Nanobody variants against the immunity protein CdiI-2

An arginine stands out at this site on CdiI-2, an immunity protein from Burkholderia. It sits on a loop beside strands that expose phenylalanine and leucine side chains, placing a positive charge next to a hydrophobic patch.

Target sequence: MAIDLFCYLSIDRGAAESDLNKIRSNHSELFEGKFLISPVRDADFSLKEIAAEHGLVAESFFLVSLNDKNSADLIPIVSKILVDGFNGGAILILQDNEYRR

Starting nanobody: EVQLVESGGGVVQPGRSLRLSCAASGFTVSDRAMHWVRQAPGKGLEWIGNIDSGGNTYYNPSLKSLVTISRDDSTNTLYLQMNSLRAEDTAIYYCARGYGSGAYPYLEFIYSWGKGTLVTVSS

The predicted pose of the binder on its target:
Amino acid sequence: MAIDLFCYLSIDRGAAESDLNKIRSNHSELFEGKFLISPVRDADFSLKEIAAEHGLVAESFFLVSLNDKNSADLIPIVSKILVDGFNGGAILILQDNEYRR
Amino acid sequence: EVQLVESGGGVVQPGRSLRLSCAASGFTVSDRAMHWVRQAPGKGLEWIGNIDSGGNTYYNPSLKSLVTISRDDSTNTLYLQMNSLRAEDTAIYYCARGYGSGAYPYLEFIYSWGKGTLVTVSS
């Protein structure tokens, strides 16, 4: 079963990448082999529209996807780490672009 | 070790069809979104399309009528069928494994790449 976390951020791409790199570094055992984290990109029109439906003005976006099927139970922990790890902005996490985490 | 090996490239006359193959090892192709991307000489990367883990295909709108992506899970192989080839289709064609399982047209979300296979469309 494939699971993707769609992570929308109100901060710009550069600030988001900086915070995300710290998160990866602080939680390397979790993200080494269990979850893949994409590069951060600027939010395009389609991504901004989806985030706006959930009350967020998105400036940037990245994916976290399950890499090891046996780690699916860690998704709530990963979601909390991501929510807590970005400073100065809001984050919206949608599982498979539908379910808010 | 993850490997993606494209084959089937070569010189082909305009108007002809060609099928490219991508043999994958080190992972199961049906567990990930798999992509085809090309790069014409002196140009940037152009996303062709992908196939998601559920077998649904998505294509660059400019190429949709010319290409078909398919997958054979029993041989762990991805295919690109190209029809009505023109000189502008001359490029190195890459298969690639995506970060996620869904169809995302963003090149940034490609995790690993094959070595590529050259297709030359020439009379």

Both the structures and the outcomes here are computed rather than measured, so real binding may differ. Numbering runs sequentially along each chain and follows no antibody scheme. The nanobody meets the target through Asp31 and Arg32 of its CDR1 loop and a stretch of CDR3 from Tyr99 to Tyr111. Each variant is built on the best design so far, called the template, and compared with it.

Variant 1. F109I replaces a CDR3 phenylalanine that rests against target Ser38, Arg41, Phe61 and Leu63. Predicted binding goes down sharply, and the template stays. The variant cannot be placed reliably on the target. A short, branched isoleucine probably cannot fill the space that the flat ring spans between loop and strand.

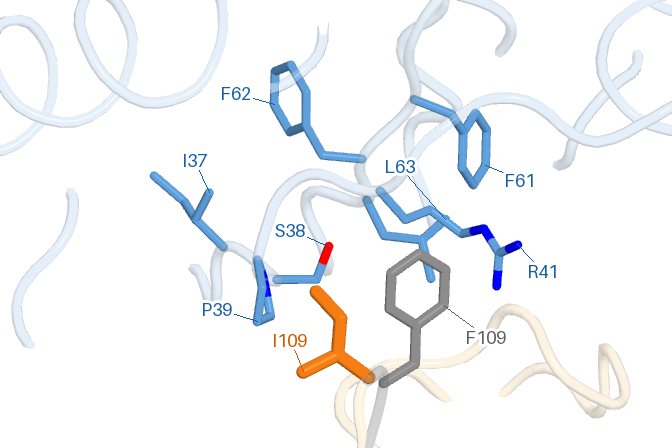
F109I laid onto the template's pose near target Ser38, Arg41, Phe61 and Leu63, with the old side chain gray, the new one orange and target residues blue. The close-ups each come from a single predicted structure, whose polar contacts are dashed; the description keeps to bonds found in a majority of the models.

Variant 2. D31Q and Y106F come together. Binder Asp31 forms a salt bridge with target Lys69, while binder Tyr106 lies against target Arg41, Asp44 and Leu47 and hydrogen-bonds to Asp44. The modelled interaction loses strength against the template, and neither replacement is kept. No dependable complex emerges. The loss may come from the missing charge, the missing hydroxyl or both.

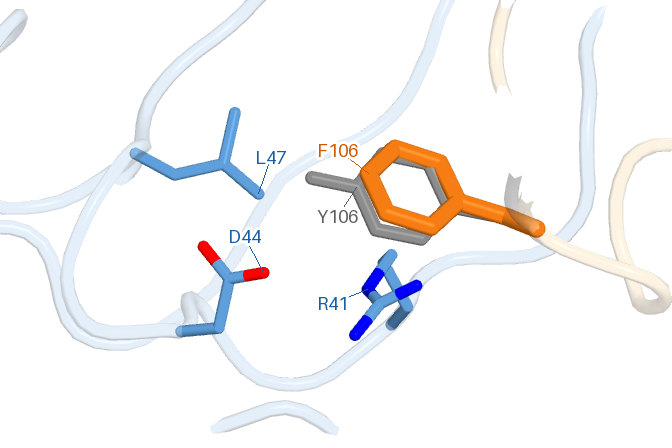
Y106F with target Arg41, Asp44 and Leu47.

Variant 3. Y104F is paired with E108Y in CDR3. Binder Tyr104 hydrogen-bonds to target Asp4 and touches Phe6 and Leu63; binder Glu108 lies along target Arg41 in a salt bridge. Under these replacements, predicted binding is far worse, and the pair is dropped. The binding geometry is uncertain. Trading the arginine's acidic partner for a bulky neutral ring is a plausible cause, though this variant alone cannot separate the two changes.

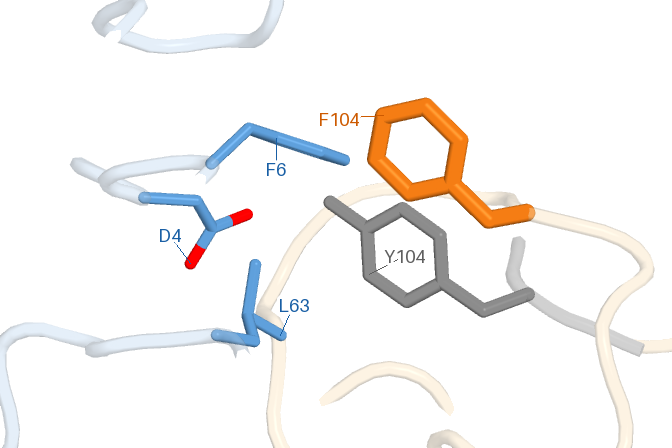
Y104F with target Asp4, Phe6 and Leu63.

Variant 4. Y104V and Y106E replace two binder tyrosines, the first touching target Asp4, Phe6 and Leu63, the second Arg41, Asp44 and Leu47. Binding is expected to fall steeply, so the template stands. The new contacts cannot be assigned. Removing both rings likely costs much hydrophobic surface, and glutamate could also be repelled by target Asp44.

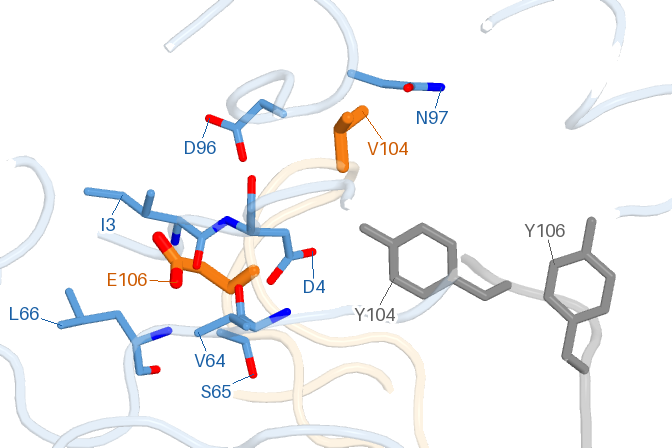
Y104V and Y106E laid onto the template's pose, with target residues including Asp4, Ser65, Leu66 and Asp96.

Variant 5. Y99R changes a CDR3 tyrosine that covers target Leu36, Ile37, Ser38 and Pro39 while its backbone hydrogen-bonds to Ser65. The computed interaction is much weaker than the template's, and tyrosine stays. No trustworthy arrangement of the chains results. This uncharged stretch of the target presumably suits a broad ring better than a flexible, charged side chain.

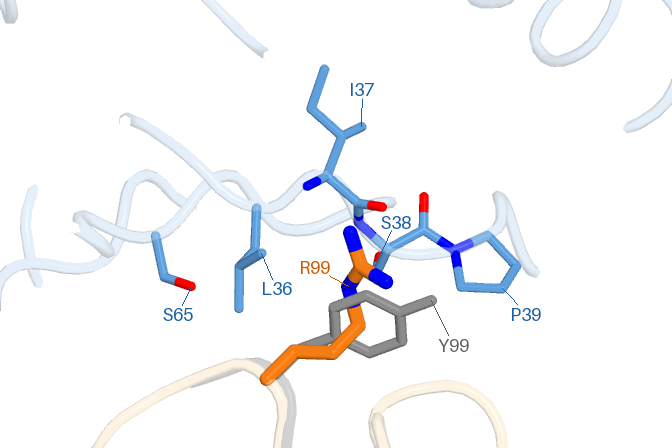
Y99R laid onto the template's pose, with target Leu36, Ile37, Ser38, Pro39 and Ser65.

Variant 6. Y104F is combined with E108D. In the template, Tyr104 contacts target Asp4, Phe6 and Leu63, and Glu108 pairs with target Arg41. Under this combination, predicted binding is better, and the variant becomes the template. Phe104 gives up the hydrogen bond to Asp4 and sits among target Phe6, Phe61 and Leu63, a fitting place for a nonpolar ring. Asp108 only grazes target Pro39 and Arg41, and binder Arg32 loses its hydrogen bond to target Ser65. Neither replacement can be credited alone for the gain. However, variant 3 differs only at position 108, so aspartate is clearly favored over tyrosine there.

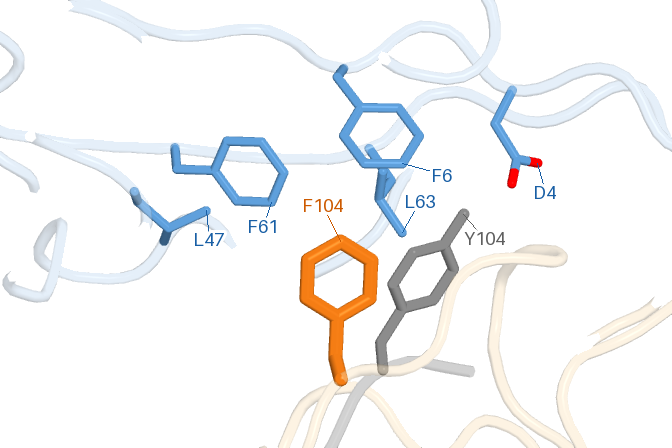
Y104F with target Asp4, Phe6, Leu47, Phe61 and Leu63.

Variant 7. Y106W enlarges the binder ring that lies against target Arg41, Asp44 and Leu47 and hydrogen-bonds to Asp44. Predicted binding stays about where it is, and the template keeps tyrosine. Trp106 touches target Arg41, Leu47 and Phe61 but loses the bond to Asp44. Added nonpolar contact may offset that loss, which suggests the hydrogen bond is dispensable when the ring is large enough.

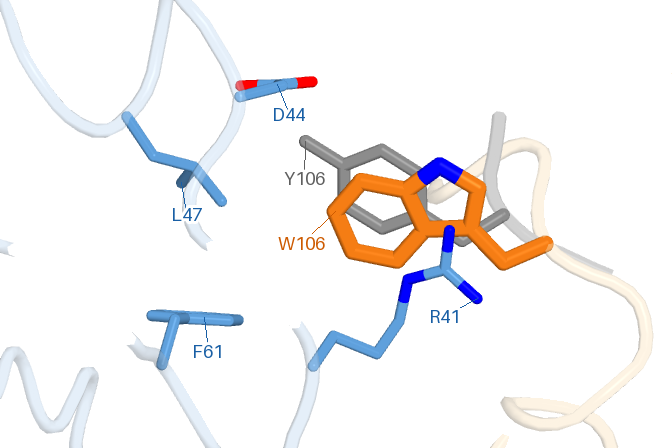
Y106W with target Arg41, Asp44, Leu47 and Phe61.

Variant 8. Y111W alters a residue late in CDR3 that leans on target Leu36. The modelled interaction roughly keeps the strength of the template, and the replacement is not carried forward. Trp111 touches the same leucine, and binder Arg32 regains its hydrogen bond to target Ser65 without evident benefit. The larger ring finds no new partner, which may be why little changes.

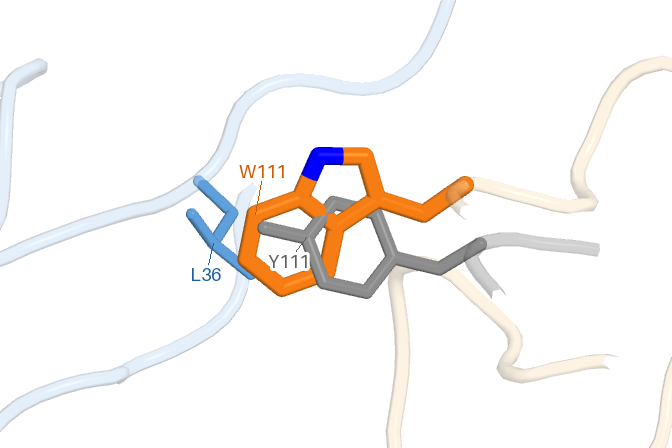
Y111W with target Leu36.

Variant 9. Y106N puts a small amide in place of the binder tyrosine beside target Arg41, Asp44 and Leu47. Under Y106N, computed binding is far worse, and the template is unchanged. The nanobody has no well-defined position on the target. Asparagine can form hydrogen bonds but lacks the reach and flat surface shared by tyrosine and tryptophan, which seem to matter more.

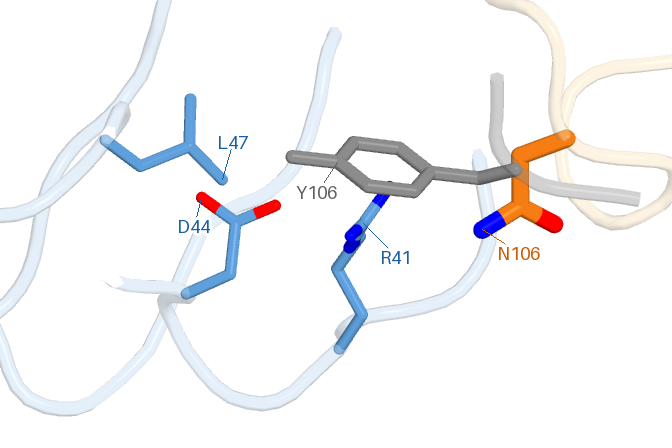
Y106N with target Arg41, Asp44 and Leu47.

Variant 10. D31L exchanges the CDR1 aspartate paired with target Lys69 for a hydrophobic residue. Predicted binding goes down, and aspartate is retained. Leu31 merely brushes target Met1 and Ala2, apparently too little to repay the lost salt bridge. Variant 2, which also removes this charge, is consistent with that reading.

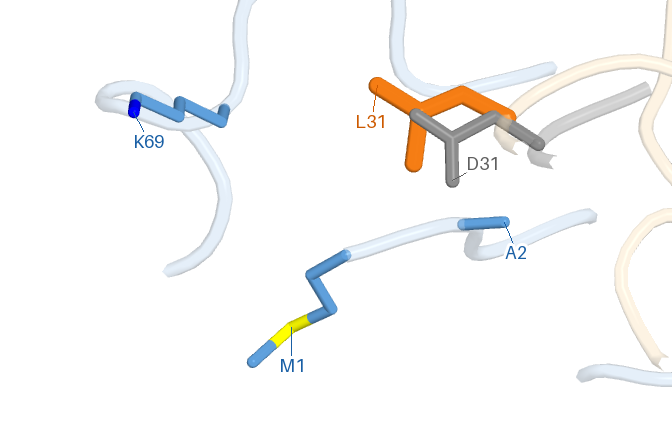
D31L with target Met1, Ala2 and Lys69.

Variant 11. Y99R is now made on the template carrying Phe104 and Asp108, where Tyr99 contacts target Ile37, Ser38 and Pro39 and bonds through its backbone to Ser65. The interaction is predicted to lose much of its strength, and the variant is set aside. As in variant 5, no reliable complex is found. The preference for tyrosine over arginine thus seems to hold in both backgrounds.

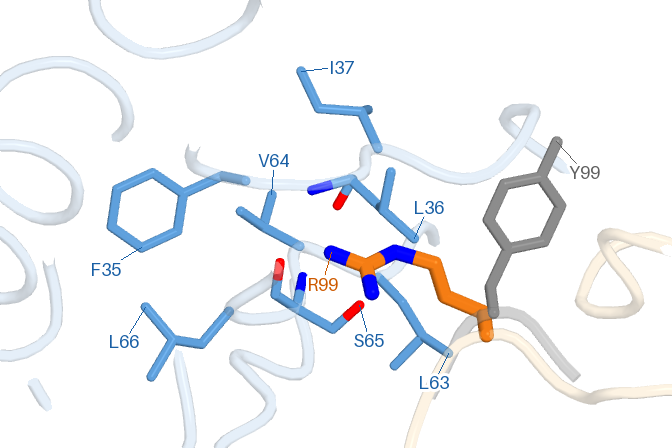
Y99R laid onto the template's pose, with target residues including Leu36, Ile37, Leu63 and Ser65.

Variant 12. S101K lengthens a CDR3 serine that hydrogen-bonds to target Asp4 through both backbone and side chain. Under S101K, modelled binding is better, and this becomes the template. Lys101 keeps the backbone bond, extends along target Ala2 and Asp96, and forms a salt bridge with Asp96. The gain probably comes from reaching an acidic residue that lies beyond the range of serine.

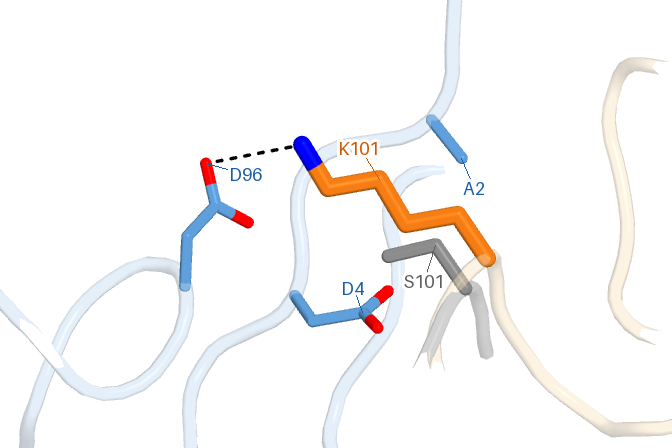
S101K with target Ala2, Asp4 and Asp96.

Variant 13. Y99K replaces the binder ring lying over target Leu36 through Pro39, at the position whose backbone bonds to Ser65. Expected binding drops a long way, and tyrosine remains. The structure is too uncertain to read contacts from. Lysine fares like arginine, suggesting that a flexible cation is a poor substitute for the ring on a patch with no acidic partner.

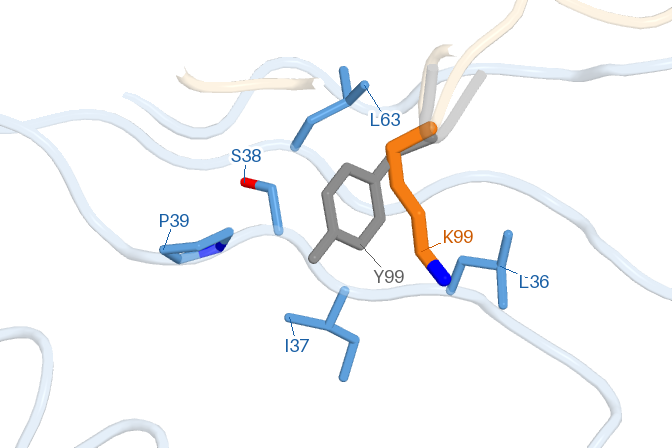
Y99K laid onto the template's pose, with target Leu36, Ile37, Ser38, Pro39 and Leu63.

Variant 14. D108M replaces the binder aspartate, which in the current template forms a salt bridge with target Arg41. The computed interaction weakens greatly against the template, so aspartate stays. No convincing placement is obtained. Methionine is flexible enough to lie beside an arginine but cannot balance its charge, which is the likely problem.

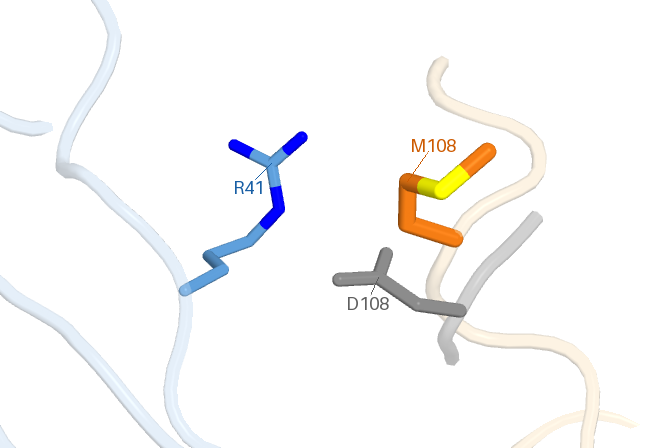
D108M laid onto the template's pose, with target Arg41.

Variant 15. D108I puts a branched hydrocarbon in place of the same acidic partner of target Arg41. Under D108I, predicted binding is far worse, and the template holds. The complex is again unresolved. Tyrosine, methionine and isoleucine differ in shape but are all neutral, so negative charge appears to be what this position needs.

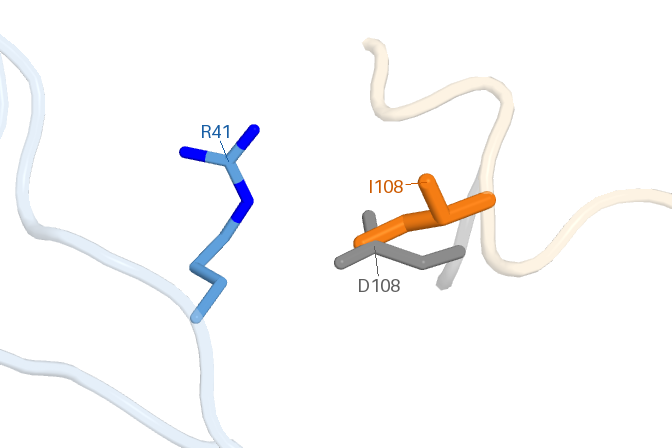
D108I laid onto the template's pose, with target Arg41.

Variant 16. G102S adds a side chain to a CDR3 glycine whose backbone hydrogen-bonds to target Asp4. Predicted binding goes up, and the variant becomes the template. Ser102 preserves the backbone bond, adds a hydroxyl bond to Asp4 and touches target Phe6. It may restore the kind of partner that Asp4 had in binder Tyr104 and Ser101, and it could also make the loop less flexible.

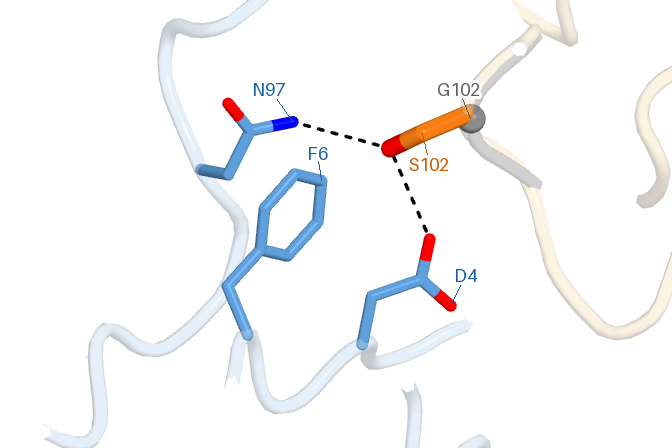
G102S with target Asp4, Phe6 and Asn97.

Variant 17. Y106I substitutes an aliphatic side chain for the binder tyrosine against target Arg41, Asp44 and Leu47. The modelled interaction loses a great deal of strength, and the replacement is discarded. Its contacts cannot be determined with confidence. Taken with the tryptophan and asparagine results, this implies that hydrophobicity alone is insufficient and that a large aromatic face is preferred.

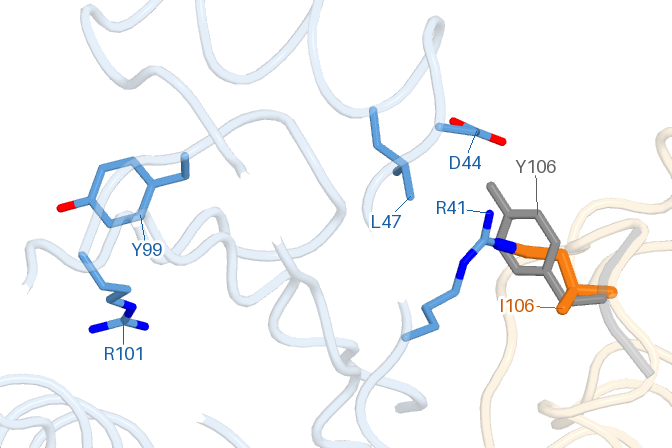
Y106I with target residues including Arg41, Asp44 and Leu47.

The best design overall is variant 16, which carries S101K, G102S, Y104F and E108D. It is predicted to bind far better than the starting nanobody, and its interface is modelled with confidence.

Final sequence: EVQLVESGGGVVQPGRSLRLSCAASGFTVSDRAMHWVRQAPGKGLEWIGNIDSGGNTYYNPSLKSLVTISRDDSTNTLYLQMNSLRAEDTAIYYCARGYGKSAFPYLDFIYSWGKGTLVTVSS

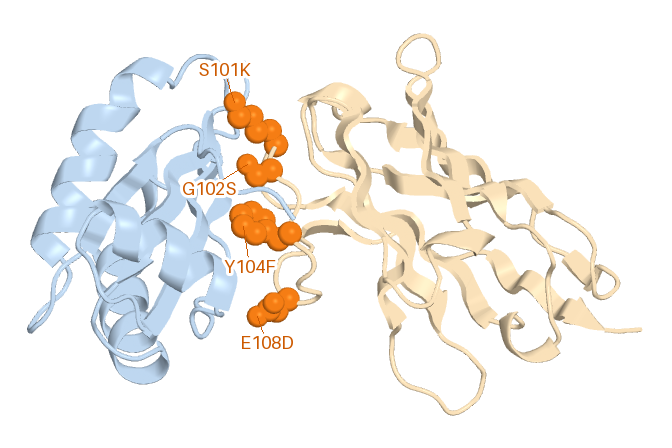
The whole final complex, with the target pale blue, the binder pale orange and the side chains that differ from the start as orange spheres.

The predictions favor a binder whose CDR3 presents aromatic rings to this target. Binder Tyr99 covers target Leu36 through Pro39, Phe109 sits between that stretch and target Phe61, and tyrosine or tryptophan at binder position 106 lies against target Arg41 and Leu47. Binder Phe104 fits the target's Phe6, Phe61 and Leu63 cluster, although its benefit is seen only together with Asp108. Position 111 accepts either tyrosine or tryptophan.

Around these rings, the predictions favor complementary polar groups on the binder: aspartate at 108 for target Arg41, aspartate at 31 for target Lys69, lysine at 101 for target Asp96 and serine at 102 for target Asp4. They argue against a positive side chain at 99, non-aromatic replacements at 106, isoleucine at 109, and removal of the negative charge at 31 or, above all, at 108.